Researcher: The target is a glutaredoxin family protein from Macrococcus sp. DPC7161, and the binder is a nanobody, numbered sequentially along its chain.

Target: MILFTQPNCGLCVDAKIQLDLIKEELKSQSLEIEEINIQTNEDLLQQYMLRVPVLIYRDHIIQEGNIDFVTVLDKLKSLT

Starting nanobody: EVQLQESGGGLVQAGGSLRLSCAASGSTSSIYAMGWYRQAPGKQREVVAVIYNDGRIIYVDSVKGRFTISRDNAKNTVYLQMNSLKPEDTAVYYCNVYLLGGSSFQEWGKGTLVTVSS

Here is the predicted structure of the unmutated complex.
């Protein structure tokens, strides 16, 4: 999974916490999350600066803005 | 089900300190993490600090270096030591627990008011 974030982003902090809950709930599965700071790439910044946090899995946007445990779990089940 | 009891809020001058406490009772074996959120008048509730059952700690950037979260696992109690308080820290502070393996994923305290005067 990929999480797009930026510094000084309270919703991004909350998203990381929600994803930690998801990883623990699914710890029997090898779920990897790569965090990408959009400020390191101008194209990412232009695309995501008003949308972060953005969670992507297998080229699908799972959720953006508010990332929540139940919605992410439900969508992960539908893609697997 | 988990019940949360907060204490320690109050009125303090800028630059001062307060310590918040939150005791959890009930079905506490499902607690994965404990934390503090705050809500200022007219603003959305925001995360302040979270401590995980494995000891990992997360802070929001605005409180790093000033606030310290800690946990007493034997008492299922989380603390927030707030130092160098600013008027911008004025809010209702809510205790929160994150739960795994149940039908509820979070439980919230009733909140405790912290007022920082200039």
């Amino acid at each position: 999974m990929i999480l797009f974030t930026q510094p000084n982003c309270g919703l991004c902090v909350d998203a990381k916490i929600q994803l930690d809950l998801i990883k623990e709930e699914l710890k029997s599965q090898s779920l990897e999350i790569e965090e990408i700071n959009i400020q390191t790439n101008e194209d990412l910044l232009q695309q995501y600066m008003l949308r972060v946090p953005v969670l992507i899995y297998r080229d699908h946007i799972i959720q953006e803005g508010n990332i929540d445990f139940v919605t992410v779990l439900d969508k992960l089940k539908s893609l697997t | 089900e988990v019940q949360l009891q907060e204490s320690g809020g109050g009125l303090v001058q800028a630059g001062g300190s307060l310590r918040l406490s939150c005791a959890a009772s009930g079905s506490t074996s499902s607690i994965y993490a404990m934390g503090w959120y705050r809500q200022a008048p007219g603003k959305q509730r925001e995360v302040v600090a979270v401590i995980y059952n494995d000891g990992r700690i997360i802070y929001v950037d605005s409180v790093k270096g000033r606030f310290t979260i800690s946990r007493d696992n034997a008492k299922n109690t989380v603390y927030l030591q707030m130092n160098s308080l600013k008027p911008e820290d004025t809010a209702v502070y809510y205790c929160n627990v994150y739960l795994l393996g149940g039908s509820s994923f979070q439980e919230w305290g009733k909140g405790t008011l912290v007022t920082v005067s200039s």

What is the site like?

Modeller: It is mostly helical. The target presents hydrophobic Val13, Ile17, Leu21, Phe69 and Val70 alongside acidic Asp14, Asp20 and Glu24, and the nanobody meets them with its framework and all three CDR loops. The structures here are computed, and every effect on binding is a model's judgement of a predicted interface rather than a measurement.

Researcher: Each round makes swaps in the baseline, the best nanobody so far. What does Tyr98Phe in CDR3 do?

Modeller: It is predicted to boost binding, and becomes the baseline. Both rings pack against target Ile17 and Leu21. Dropping the hydroxyl probably suits these greasy neighbours, which offer it no hydrogen bond.

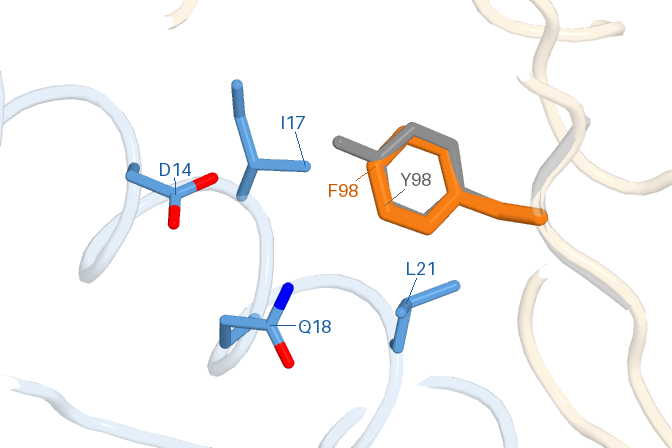
Tyr98Phe by target Ile17 and Leu21, with the old side chain gray, the new one orange and target residues blue. Only one of the repeated predictions is pictured each time, with dashes for its possible hydrogen bonds; a bond that most other predictions lack is treated as absent in the text.

Researcher: What about Tyr59Val in CDR2 with Phe105Ile in CDR3?

Modeller: That design is less likely to bind, by the model, so neither swap stays. Position 59 loses its faint contact with target Val13, although the binder's Val60 now packs there. Phe105 covered target Phe69 and Val70, whereas isoleucine reaches only Phe69. Thinner coverage may be the cost, but the swaps aren't separated.

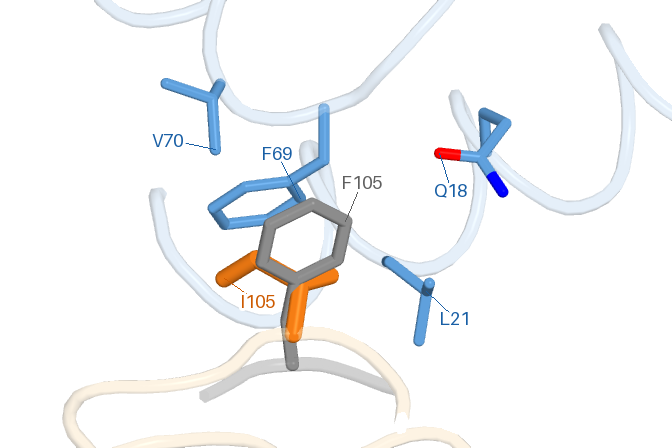
Phe105Ile near target Phe69 and Val70.

Researcher: And Tyr52Ile in CDR2, with Leu100Asp and Gln106Thr in CDR3?

Modeller: They are predicted to diminish binding, and the nanobody docks differently. Position 52 trades its hydrogen bond and packing with target Asp20 for packing on Ile17. Position 100 leaves target Leu21 and Glu24 for a backbone hydrogen bond with Asn8, and 106 loses its light touch on Gln18. An aspartate might well be repelled by Glu24.

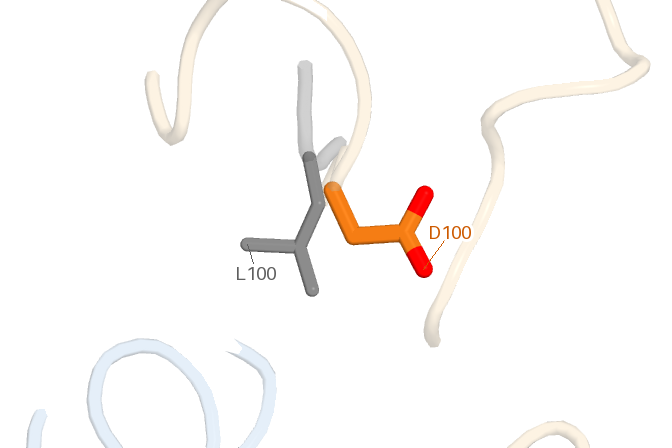
Leu100Asp, with the old binder laid onto the new pose and no target residue close enough to draw.

Researcher: How does Tyr32His in CDR1 fare with Tyr52Phe and Phe98Ile?

Modeller: The combination is predicted to be strongly deleterious, leaving no reliable placement on the target. Tyr32 and Phe98 both lay against target Leu21, and phenylalanine at 52 lacks the hydroxyl to bond with Asp20. Any of these changes could contribute.

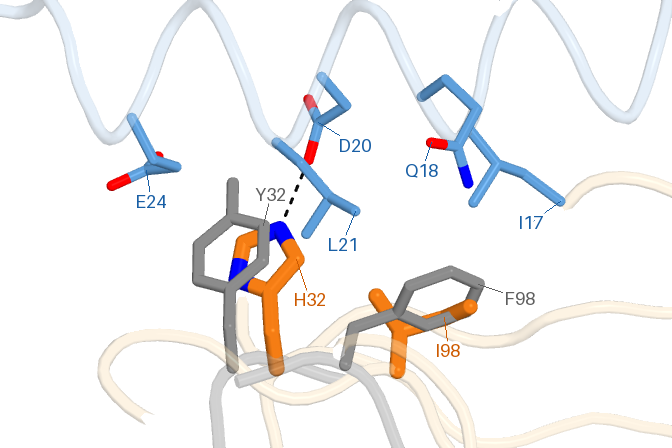
Phe98Ile and Tyr32His near target Ile17, Leu21 and Glu24.

Researcher: What happens with Tyr32Lys and Gln106His?

Modeller: The pair is predicted to diminish binding. Tyr32 packed on target Leu21 and Glu24, but lysine only grazes them, forming no salt bridge despite its positive charge. Histidine at 106 brushes target Gln18 just as glutamine did.

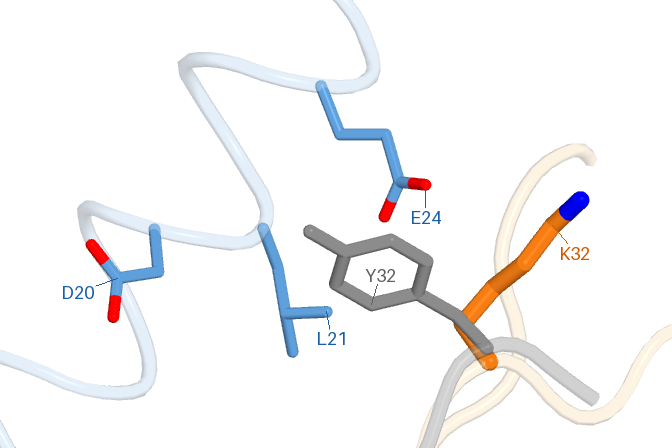
Tyr32Lys near target Leu21 and Glu24.

Researcher: And Phe98Val by itself?

Modeller: It is predicted to be neutral, so Phe98 stays. Valine keeps target Leu21 and exchanges Ile17 for Phe69. The binder's Val47 picks up Ile17, Gln106 packs on Phe69, and Ser104 hydrogen-bonds to target Glu25. Meanwhile binder Tyr52 stops packing on Asp20, Leu100 leaves Leu21, and Asp61 loses its bond to the target's Asn8 backbone. Gains and losses seem to cancel.

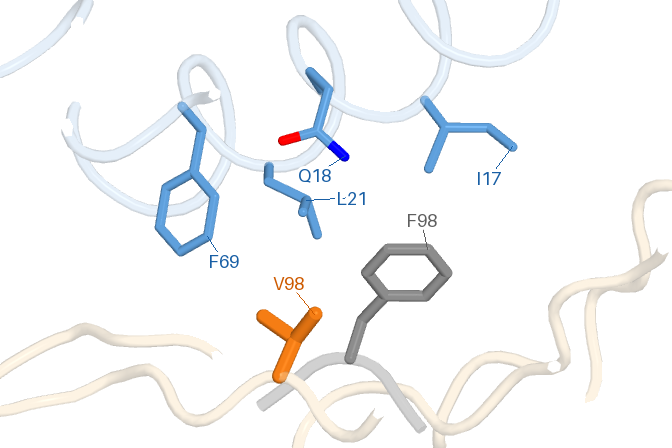
Phe98Val among target Ile17, Leu21 and Phe69.

Researcher: What does Phe105Tyr do?

Modeller: The design is about as likely to bind, by the model, and the baseline stands. Either ring packs on target Phe69 and Val70, and the added hydroxyl gains no partner.

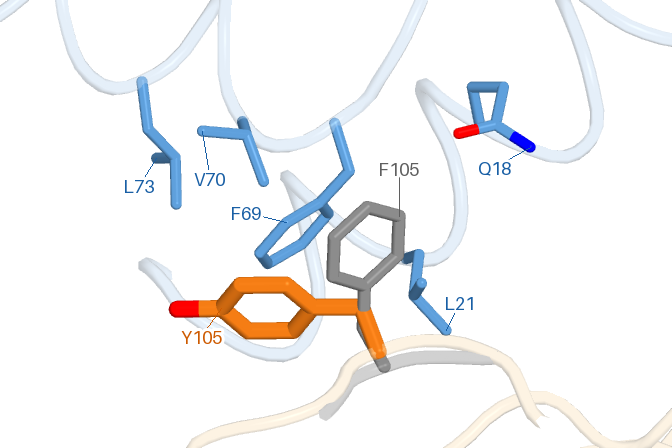
Phe105Tyr beside target Phe69 and Val70.

Researcher: And Phe98Trp?

Modeller: That swap is predicted to be deleterious. Tryptophan meets the same target Ile17 and Leu21, so the contacts don't explain it. Its larger ring may fit less comfortably.

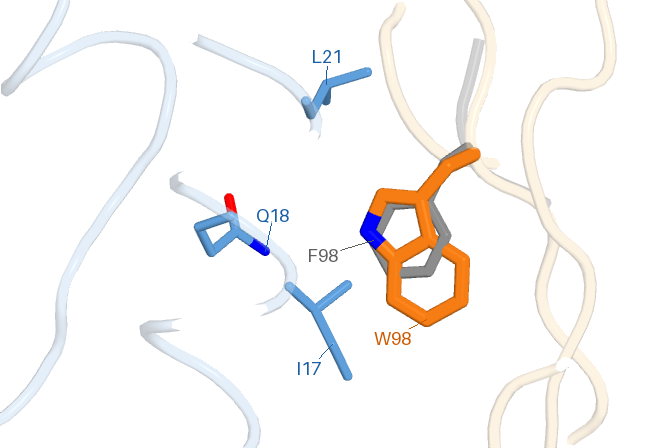
Phe98Trp beside target Ile17 and Leu21.

Researcher: What of Tyr32Trp, Tyr52Ser and, in CDR3, Gly101Ser?

Modeller: Together they are predicted to diminish binding sharply, and no trustworthy pose emerges. Serine keeps a hydroxyl at 52 but is probably too short to reach target Asp20 as tyrosine did. Tryptophan adds bulk by target Leu21 and Glu24, and the flexible glycine that skimmed Glu25 is gone.

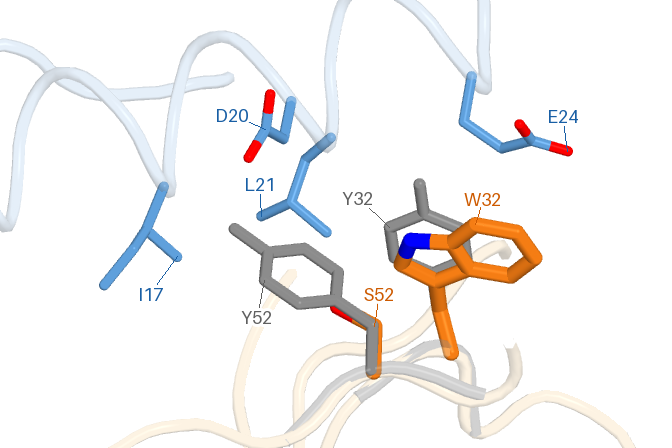
Tyr32Trp and Tyr52Ser laid onto the earlier pose, near target Asp20, Leu21 and Glu24.

Researcher: Suppose Phe98Trp comes with Leu100Phe?

Modeller: By the model, that nanobody is less likely to bind, and it sits differently. Both positions leave target Leu21: Trp98 packs on Val13, Lys16 and Ile17, while Phe100 lands on the target's Asn8, Cys9 and Gly10. Trp98 alone kept its partners, so the extra bulk at 100 may prompt the move.

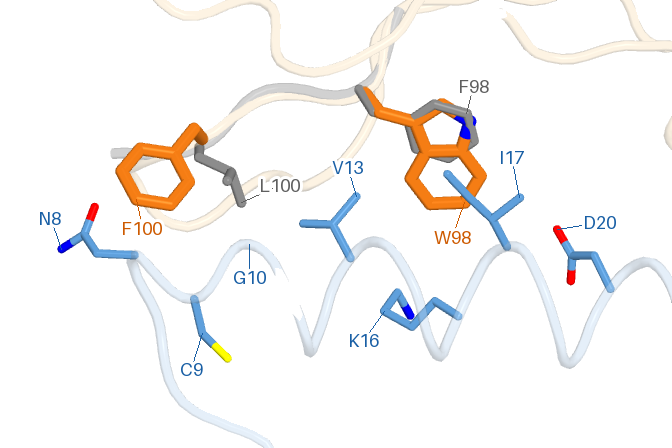
Phe98Trp and Leu100Phe, with the old binder laid onto the new pose, near target Asn8, Cys9, Val13 and Ile17.

Researcher: How about Arg56Tyr in CDR2, with Tyr59Ile and Phe105Leu?

Modeller: The set is predicted to be severely deleterious, and the docking becomes uncertain. Tyrosine cannot replace Arg56's salt bridge to target Asp20, a plausible cause. However, the ring on target Phe69 and Val70 and the one grazing Val13 disappear too.

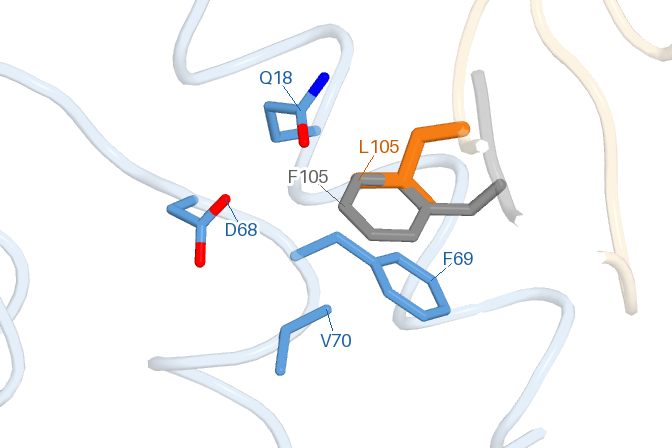
Phe105Leu near target Phe69 and Val70.

Researcher: And Tyr52Asp with Phe98Leu?

Modeller: They make the design far less likely to bind, by the model, with no dependable pose. Aspartate puts a negative charge where tyrosine bonded to target Asp20, which should be unfavorable. Leucine at least keeps position 98 hydrophobic for target Ile17 and Leu21.

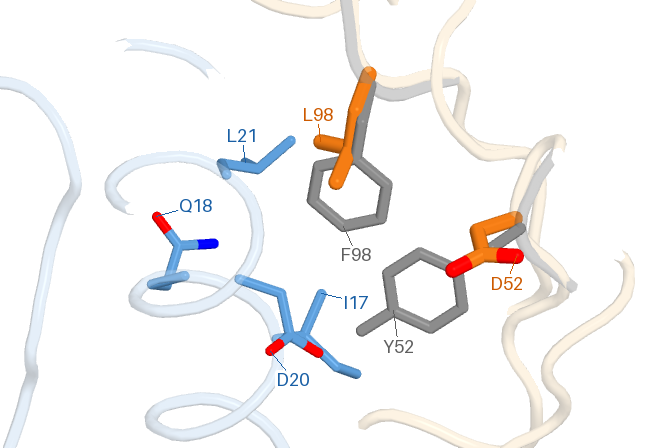
Phe98Leu and Tyr52Asp laid onto the earlier pose, near target Ile17, Asp20 and Leu21.

Researcher: What about Tyr52Asn with Phe98Ile?

Modeller: This pair is predicted to diminish binding greatly, and the model cannot settle on a complex. Asparagine is uncharged and can donate a hydrogen bond, but lacks tyrosine's reach and ring for target Asp20. Isoleucine also removes the ring on target Ile17 and Leu21, so the blame is uncertain.

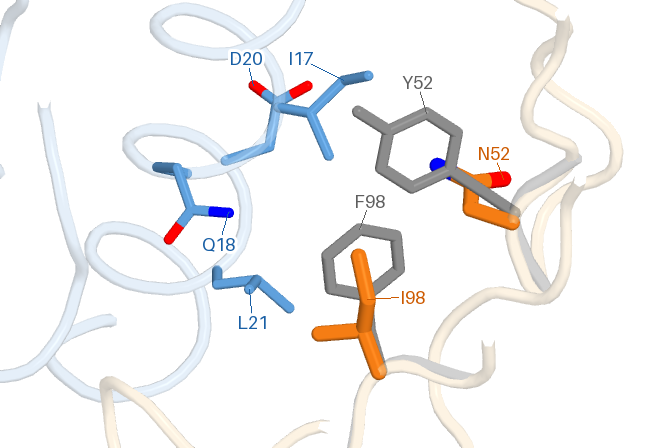
Phe98Ile and Tyr52Asn laid onto the earlier pose, near target Ile17, Asp20 and Leu21.

Researcher: What does Leu100His do alone?

Modeller: It is predicted to be highly deleterious, and this single swap leaves no credible pose. Leucine packed on target Leu21 and Glu24. A flat, polar ring presumably cannot stand in for that aliphatic side chain.

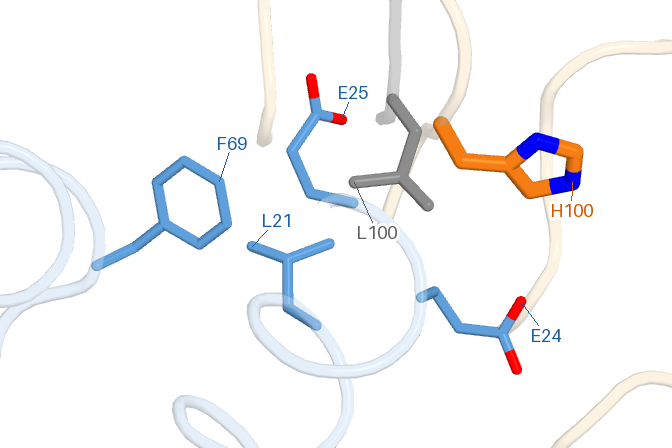
Leu100His near target Leu21, Glu24 and Glu25.

Researcher: And Tyr32Val alone?

Modeller: It is predicted to be neutral, and isn't kept. Valine loses target Glu24 and scarcely reaches Leu21. Binder Leu100 also leaves Leu21, but Phe105 shifts from target Val70 onto Gln18 and Leu21, perhaps compensating. So the ring at 32 looks dispensable here, and its loss alone would not explain the lysine round.

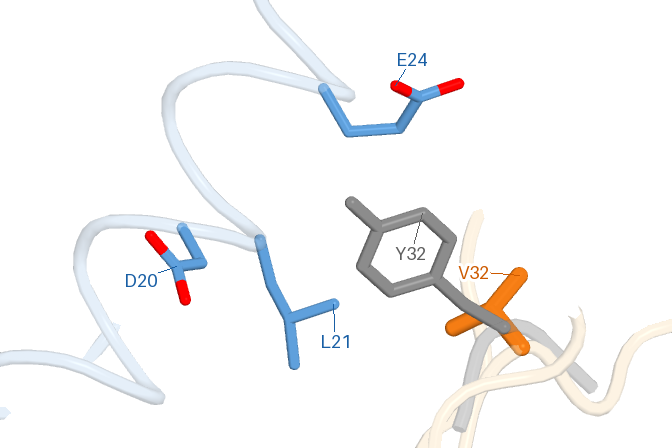
Tyr32Val near target Leu21 and Glu24.

Researcher: How do Tyr32His, Tyr52Asn and Phe98Val fare together?

Modeller: The result is much less likely to bind, by the model, and has no convincing placement. The rings that met target Ile17, Asp20, Leu21 and Glu24 are all replaced. Val98 was tolerated alone, which points toward the other swaps or the combination.

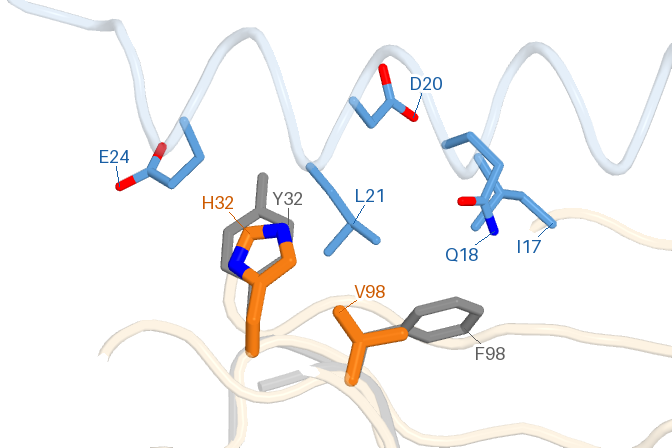
Phe98Val and Tyr32His laid onto the earlier pose, near target Ile17, Leu21 and Glu24.

Researcher: What about Asn53Ser in CDR2 with Gln106Thr?

Modeller: They are predicted to be beneficial, and both join the baseline. Position 53 has no lasting contact before or after, while 106 moves from grazing target Gln18 to grazing Phe69 and Val70. Binder Phe98 gains Phe69, and Ser104 hydrogen-bonds to target Glu25. In exchange, binder Phe105 leaves Phe69, Leu100 leaves Leu21, and Asp61 loses the target's Asn8. CDR3 seems to resettle, though neither swap can take sole credit.

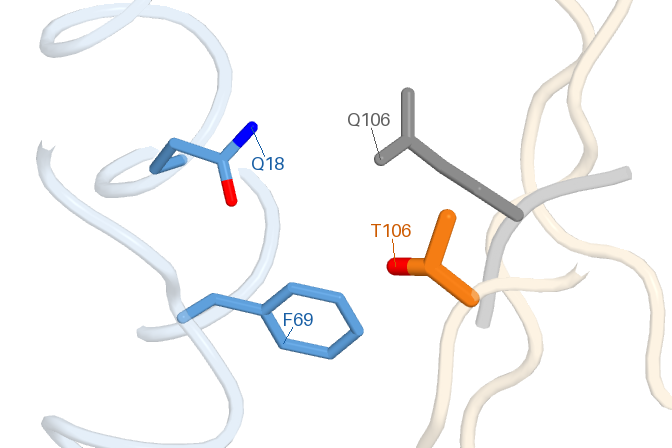
Gln106Thr near target Gln18 and Phe69.

Researcher: And Ser30Arg and Tyr32Ile in CDR1, with Ser104Tyr in CDR3?

Modeller: These are predicted to diminish binding heavily. Ser104 bonded to target Glu25 and packed on Phe69, but tyrosine finds no stable contact. Isoleucine at 32 gives up target Glu24 and only skims Leu21, and binder Phe98 loses Phe69. Position 30 has no steady partner either way.

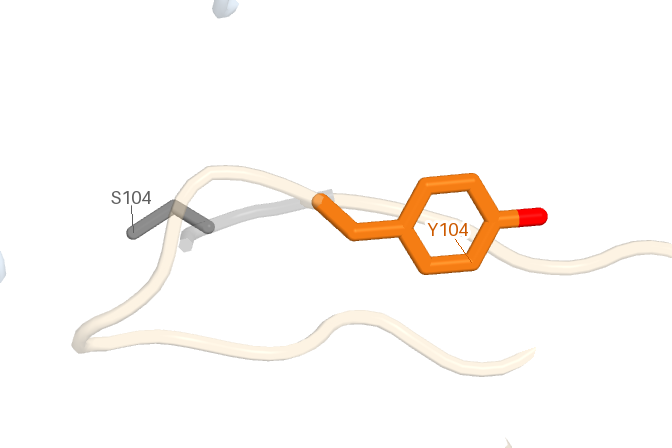
Ser104Tyr, with the old binder laid onto the new pose and no target residue close enough to draw.

Researcher: What about Ser30Arg and Ser104Tyr with Leu99Ala in CDR3?

Modeller: This set is predicted to boost binding, and is carried forward. Tyr104 gives up serine's hydrogen bond but packs on target Glu25, Phe69, Val70, Leu73 and Lys77, and hydrogen-bonds to Asp74. Binder Leu100 now packs on Glu25, which also bonds to Gly102's backbone. Arg30 has no steady contact, and Ala99 grazes target Phe69 as leucine did. The previous round also had Arg30 and Tyr104, so keeping Tyr32, shrinking Leu99, or both may let the new ring settle.

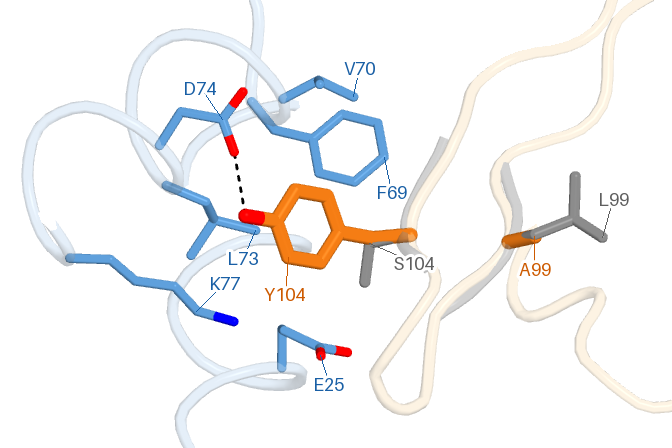
Ser104Tyr and Leu99Ala near target Glu25, Phe69, Val70, Leu73, Asp74 and Lys77.

Researcher: Which design is best overall?

Modeller: That last one, carrying Ser30Arg, Asn53Ser, Tyr98Phe, Leu99Ala, Ser104Tyr and Gln106Thr. It is far more likely to bind than the start, by the model, though confidence in its interface is moderate.

Final nanobody: EVQLQESGGGLVQAGGSLRLSCAASGSTSRIYAMGWYRQAPGKQREVVAVIYSDGRIIYVDSVKGRFTISRDNAKNTVYLQMNSLKPEDTAVYYCNVFALGGSYFTEWGKGTLVTVSS

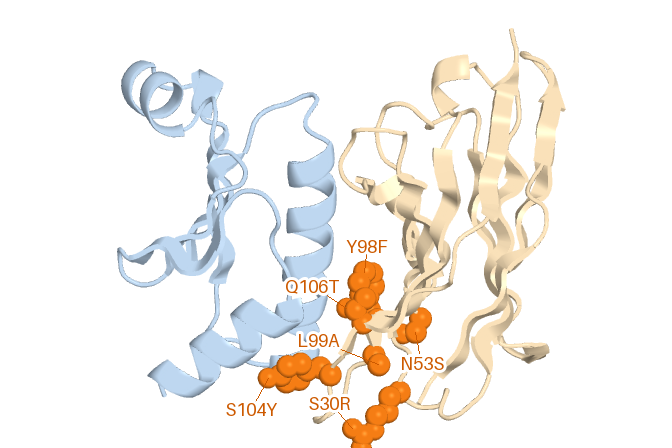
The final complex, target pale blue and binder pale orange, with side chains that differ from the start as orange spheres.

Researcher: So what does this target want from a binder?

Modeller: The predictions favor hydrophobic cover for its helices, edged with polar partners for its acids. Binder Phe98 covers target Leu21 and Phe69, with valine tolerated earlier and tyrosine or tryptophan less favored. Leu100 packs on target Glu24, Glu25 and Phe69, while the backbones of binder Gly101 and Gly102 bond to Glu25. Tyr104, in a design with Ala99 and Tyr32, extends across target Val70 and Leu73 to bond with Asp74.

Binder Tyr52 and Arg56 give target Asp20 a hydrogen bond and a salt bridge. Every design replacing either fares worse in the predictions, though always with other swaps present. Binder Tyr37 bonds to target Asp14, and binder Val47, Val50 and Ile58 cover target Val13 and Ile17.

The predictions argue against histidine at binder position 100, tryptophan at 98 and, more tentatively, acidic side chains facing the target's acids or replacing several interface rings at once.